Mutations in a helical minibinder against ThiS

A phenylalanine on a strand of the target marks this site, with a second phenylalanine nearby and a loop rich in proline and glycine to one side. The target is the thiamine biosynthesis protein ThiS from an unclassified Sulfurospirillum, and the binder is an 82-residue minibinder. All structures and binding outcomes here are computed predictions, not laboratory measurements.

Target sequence: MIEITFNAFNFVREKLKKQNIPYLNAKLNIPEDTTPKMLMRKYNLTDTDVEFVFINGKVHPKETLLKNGDRIAFVPPGTPGSYRLILGAKKARED

Starting binder: HLGKRAQRILNMFKNTLKTVIQIAEWRGWSYKQTVRILKAVERETIKEANKIKDPKDRKELLKELRQVLKQTLKDLAKAYSQ

Co-folded model of the target and the binder:
Amino acid sequence: MIEITFNAFNFVREKLKKQNIPYLNAKLNIPEDTTPKMLMRKYNLTDTDVEFVFINGKVHPKETLLKNGDRIAFVPPGTPGSYRLILGAKKARED
Amino acid sequence: HLGKRAQRILNMFKNTLKTVIQIAEWRGWSYKQTVRILKAVERETIKEANKIKDPKDRKELLKELRQVLKQTLKDLAKAYSQ
């Protein structure tokens, strides 16, 4: 088991709230070898609900293995092309 | 009064701005970085708006996008000054 800190944004929060799943810096104990995609399945979220994920402030593929102490966040879809600007800024070392 | 496609674009724009602001708070982005991203979202949304064939809907949508962004930036400036 590993422990992660989980966040979600906008309408993803509404879907999690309906399932009584915490989403504000929520501490979760999950199996080793868990990925964001597996957590999405557990919470009945699809790619139409979560466009991309943050791990420790950076965007990662949904298939990335989570590690103990990771901070993960789920981001809903937005205006076409808009999140590429956020992803490009990360890749261009905007942080 | 907007047509269905224009209304969907406007709603998605409003939702995207809200999401960006929540991310900015979570990540600790500066005011300047947050404003830059919000403006970039408007530019991407204008590309979608320009695909609307009805010129009345297109003009009204572009006006609404500008008004929404202006109010959003005003609220953001107030939040960062506090």

The binder's first helix runs past the target's Phe9 and Phe54, while its second lies beside the loop and short helix spanning Thr79 to Leu85. Each mutant is built from and compared with the reference, the best design so far.

Changing isoleucine 23 to valine, in the first helix, scores below the reference. The binder's Ile23 packs against the target's Phe9, Phe54 and Val75, whereas valine reaches only Phe9. One carbon shorter, it probably leaves this hydrophobic patch underfilled. Binder Thr16 also loses contact with target Gly78.

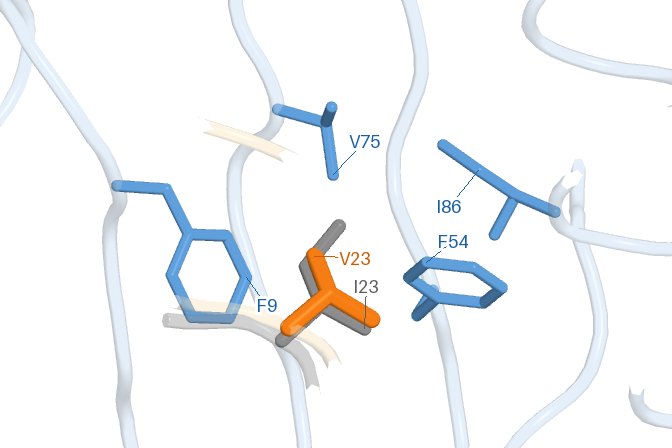
Isoleucine 23 to valine, with the old side chain gray, the new one orange, and target Phe9, Phe54, Val75 and Ile86 blue. These views use one predicted model apiece and draw its polar contacts as dashes; the text counts only contacts that most of the models share.

Threonine 16 to serine with glutamine 22 to threonine scores far below the reference. Binder Thr16 normally hydrogen bonds to the side chain and backbone of target Thr79, and binder Gln22 to the backbone of target Asn10. The mutant has no reliably predicted placement, so the cost of each shortening is unknown.

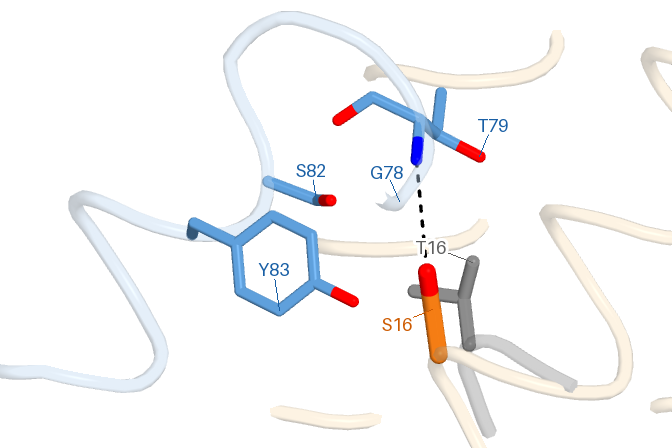
Threonine 16 to serine, near target Gly78, Thr79, Ser82 and Tyr83.

The pairing of threonine 19 to tryptophan and glutamine 33 to histidine also scores far below, with no dependable model of the complex. Binder Thr19 hydrogen bonds to target Asn10 and rests on Pro76, while binder Gln33 only grazes target Ala89. Crowding by the large indole is plausible but not isolated.

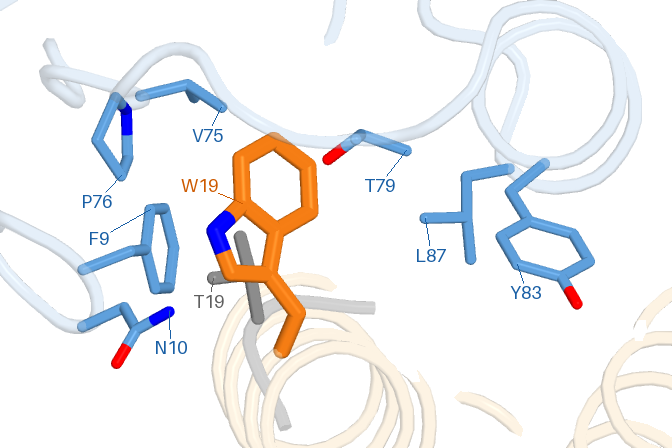
Threonine 19 to tryptophan, near target Phe9, Asn10, Val75 and Pro76.

Glutamate 44 to methionine, in the second helix, scores level with the reference. Glutamate only brushes the target around Thr79 to Gly81 and at Leu85. Methionine packs on Gly81, apparently too little to matter.

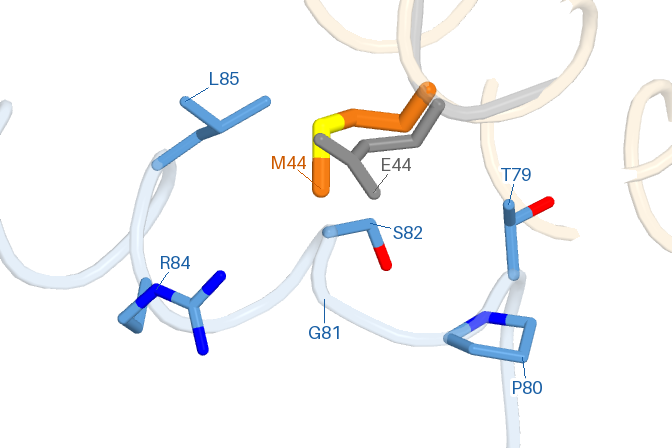
Glutamate 44 to methionine, near target Thr79, Pro80, Gly81 and Leu85.

With glutamine 22 to glutamate, the design scores about the same. Similar in shape, glutamate keeps the packing on target Phe9 and Arg13 and the hydrogen bond to the Asn10 backbone. It adds a salt bridge with Arg13, whose benefit may be offset by the cost of shedding water.

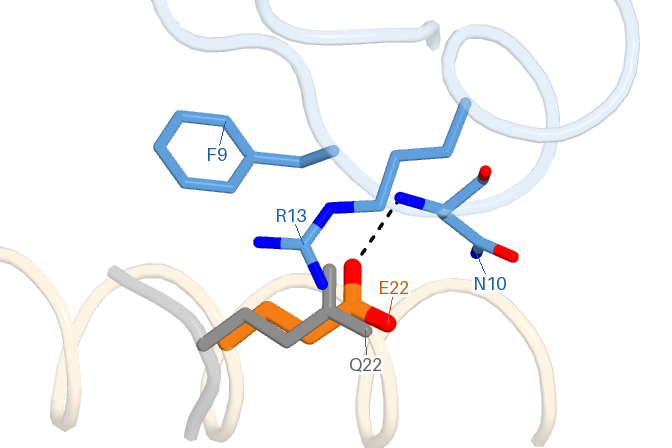
Glutamine 22 to glutamate, near target Phe9, Asn10 and Arg13.

Lysine 18 to glutamate with arginine 27 to phenylalanine scores below the reference. Binder position 18 largely withdraws from target Asn10. Position 27 gives up a hydrogen bond to the target's Gly57 backbone and a like-charge approach to Lys90, packing instead on Phe54 and Gly57. These contacts do not reveal which mutation is responsible.

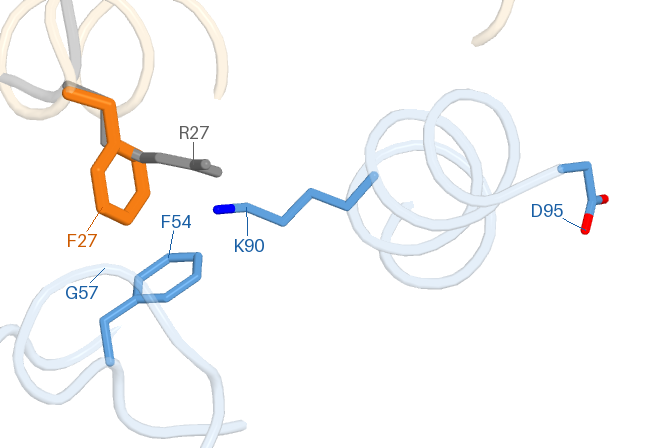
Arginine 27 to phenylalanine, near target Phe54, Gly57 and Lys90.

Together, glutamine 22 to leucine and glutamine 33 to lysine score far below, and the binder's position becomes uncertain. Leucine's side chain cannot hydrogen bond to target Asn10, a likelier cause than the change at peripheral binder position 33, though the two are not separated.

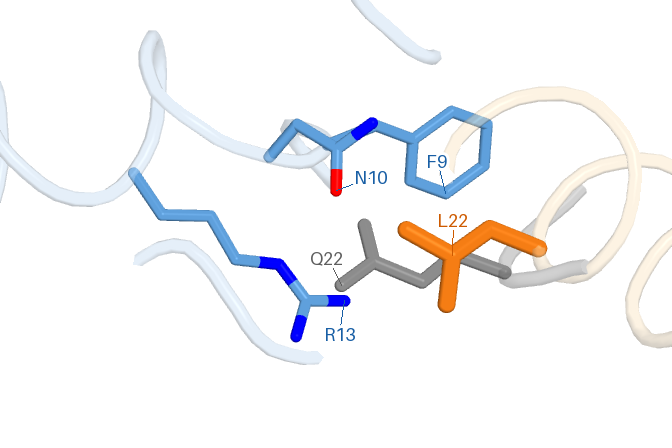
Glutamine 22 to leucine, near target Phe9, Asn10 and Arg13.

Lysine 4 to glutamate with threonine 45 to serine scores above the reference and replaces it. Binder position 4 has no lasting target contact in either form, and Ser45 keeps threonine's hydrogen bond to target Thr79. Binder Arg27 loses its bond to target Gly57. The contacts leave the gain unexplained.

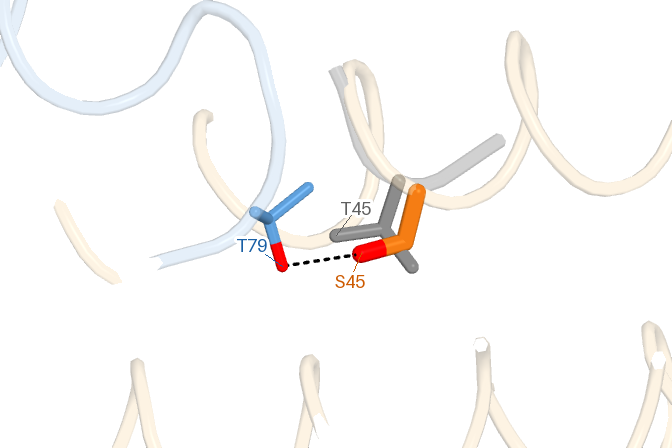
Threonine 45 to serine, beside target Thr79.

Lysine 18 to arginine scores on a par with this new reference. Lysine packs on target Asn10 and forms a salt bridge with Glu14. Arginine keeps the packing and trades the bridge for a hydrogen bond to Asn10, seemingly an even exchange.

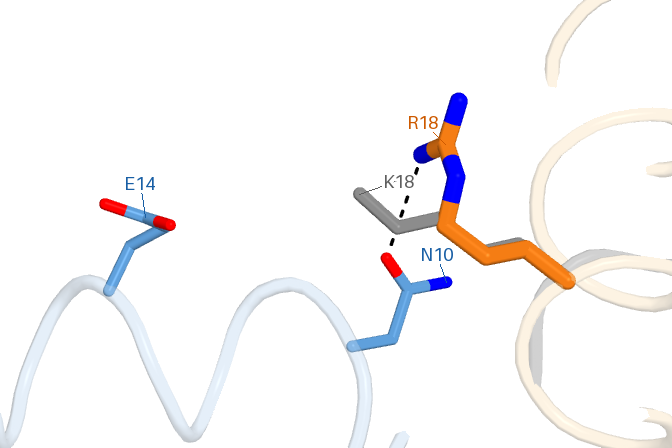
Lysine 18 to arginine, near target Asn10 and Glu14.

The mutant with phenylalanine 13 to asparagine and arginine 27 to aspartate scores below the reference. Binder Asp27 replaces a like-charge approach to target Arg93 with salt bridges to Lys90 and Arg93, which looks favorable. Binder position 13 hardly meets target Thr79 either way. Losing phenylalanine might unsettle the binder's own core, but that is conjecture.

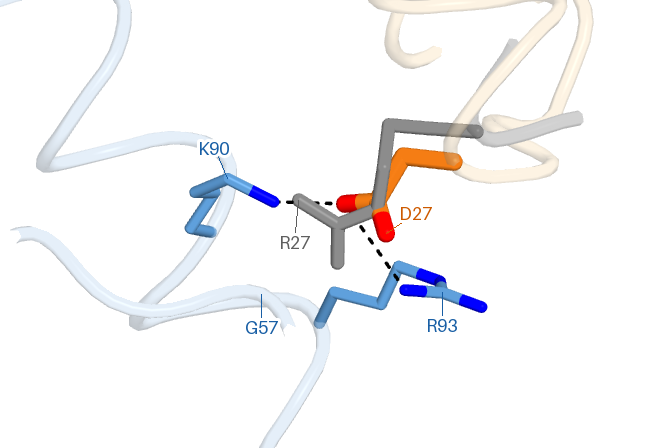
Arginine 27 to aspartate, near target Gly57, Lys90 and Arg93.

Asparagine 15 to tyrosine, threonine 16 to arginine and glutamine 22 to tryptophan jointly score far below, leaving no trustworthy bound arrangement. The original binder residues all make hydrogen bonds, Asn15 and Gln22 with target Asn10, and Thr16 with target Thr79. Bulkier replacements probably disrupt this close polar fit.

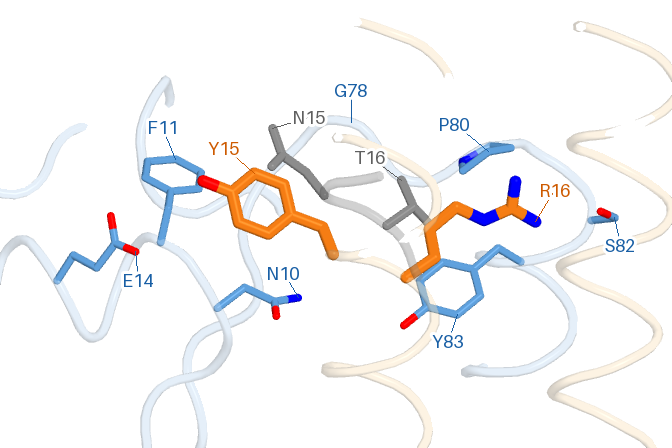
Asparagine 15 to tyrosine and threonine 16 to arginine, near target Asn10, Glu14, Gly78 and Tyr83.

Combining lysine 18 to glutamate, alanine 40 to tyrosine and isoleucine 46 to lysine scores above the reference, and all three are carried forward. Binder Ala40 reaches only target Leu85, whereas Tyr40 packs on Ser82, Arg84 and Leu85 and hydrogen bonds to Arg84. This broader coverage is the likeliest benefit, though it is not tested alone. Binder Glu18 loses lysine's bridge to target Glu14, and position 46 stays out of steady contact. Elsewhere, binder Thr16, Ile23 and Arg27 gain contacts with target Tyr83, Phe54 and Gly57 respectively, while some with Ile86 and Ala89 disappear.

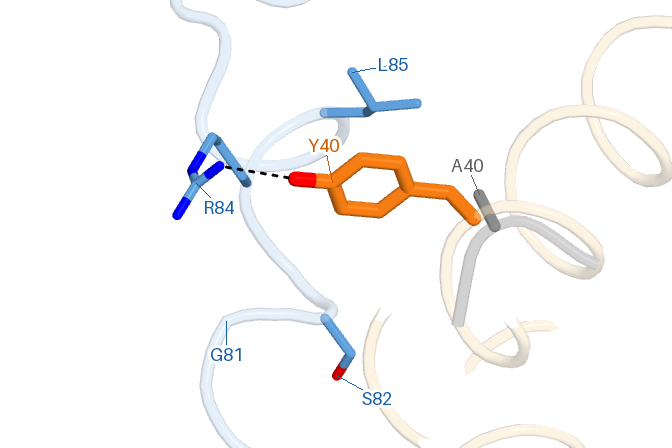
Alanine 40 to tyrosine, near target Gly81, Ser82, Arg84 and Leu85.

Tryptophan 26 to glutamine scores far below the reference. The indole covers target Asn7, Phe9, Phe54, Gly57 and Ala73. Glutamine retains the Phe9 packing and hydrogen bonds to Asn7 and Asn25, while binder Ile23 slips off target Val75. Polar bonds appear a poor substitute for broad aromatic burial here.

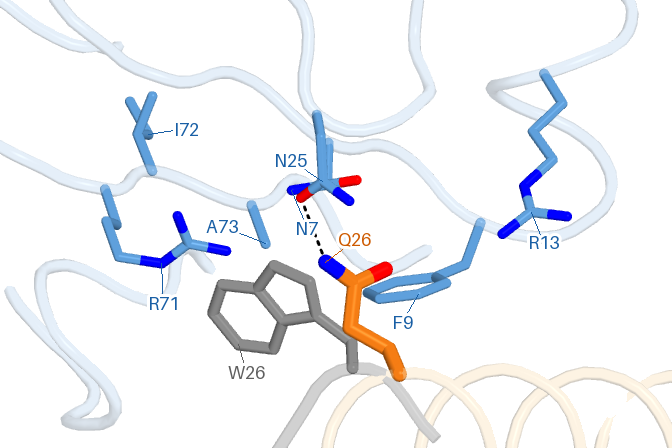
Tryptophan 26 to glutamine, near target Asn7, Phe9, Asn25 and Ala73.

Glutamine 22 to histidine with glutamate 44 to tyrosine likewise scores far below. Binder His22 packs on target Phe9 and Arg13 but lacks the bond to the Asn10 backbone. Binder Tyr44 adds packing on target Arg84, while Tyr40 loses its hydrogen bond to that residue. Either lost bond could contribute.

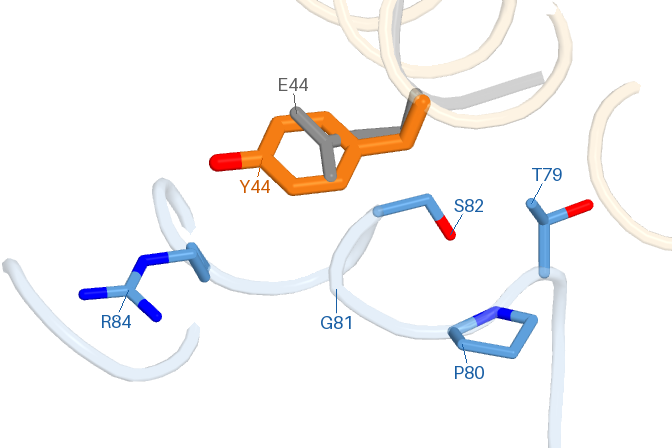
Glutamate 44 to tyrosine, near target Gly81, Ser82 and Arg84.

On its own, arginine 27 to leucine scores above the reference and succeeds it. The binder exchanges its packing and hydrogen bond at target Gly57 for packing on Phe54, plausibly extending the hydrophobic patch. Phenylalanine also reached Phe54, in an earlier background and with a second mutation, yet scored below, so that contact is no guarantee.

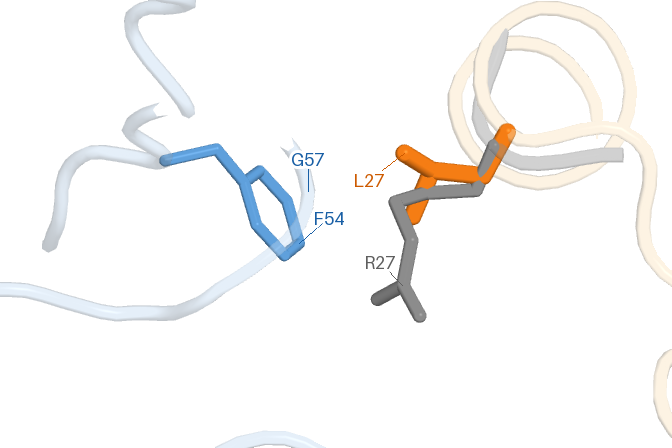
Arginine 27 to leucine, near target Phe54 and Gly57.

Glutamate 4 to methionine, asparagine 11 to glutamine and threonine 16 to serine together score below the reference. Binder positions 4 and 11 make no steady target contact before or after. Ser16 keeps the bond to the target's Thr79 backbone but loses the one to its side chain, along with packing on Gly78 and Tyr83. Threonine's methyl group may both fill space and orient the hydroxyl.

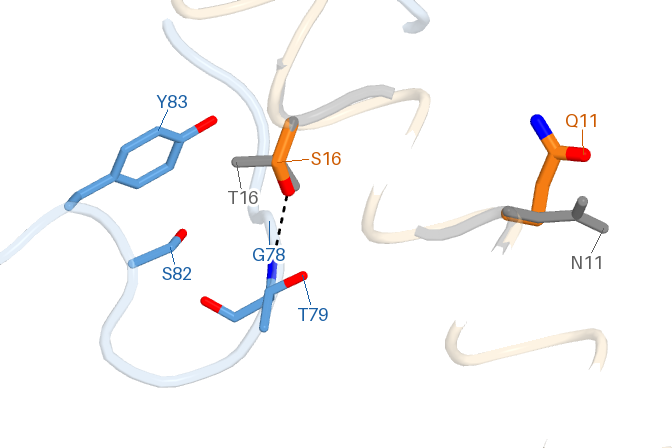
Threonine 16 to serine and asparagine 11 to glutamine, with target Gly78, Thr79, Ser82 and Tyr83.

The best design overall carries Glu4, Glu18, Leu27, Tyr40, Ser45 and Lys46. It scores far above the starting binder, with a confidently predicted interface.

Final binder: HLGERAQRILNMFKNTLETVIQIAEWLGWSYKQTVRILKYVERESKKEANKIKDPKDRKELLKELRQVLKQTLKDLAKAYSQ

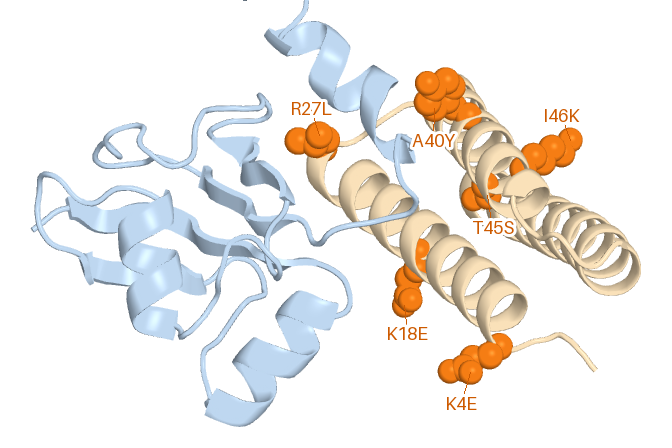
The final complex, with the target pale blue, the binder pale orange, and side chains that differ from the start as orange spheres.

The predictions favor hydrophobic cover over the target's Phe9, Phe54 and Val75, supplied by binder Trp26, Ile23 and Leu27. Single mutations support each of these choices. They also favor a close polar fit, with binder Thr16 and Ser45 bonding to target Thr79, and Asn15, Thr19 and glutamine or glutamate at 22 bonding to target Asn10. Tyrosine at binder position 40 appears to suit the surface from target Ser82 to Leu85. Support for these polar and tyrosine choices comes mostly from combined mutations.

The models argue against shortening binder position 23 or making 26 smaller and polar. Less certainly, they disfavor serine at 16, bulky residues at 15, 16 and 19, and anything at 22 that gives up the bond to target Asn10. Added salt bridges alone offer no evident gain in predicted binding.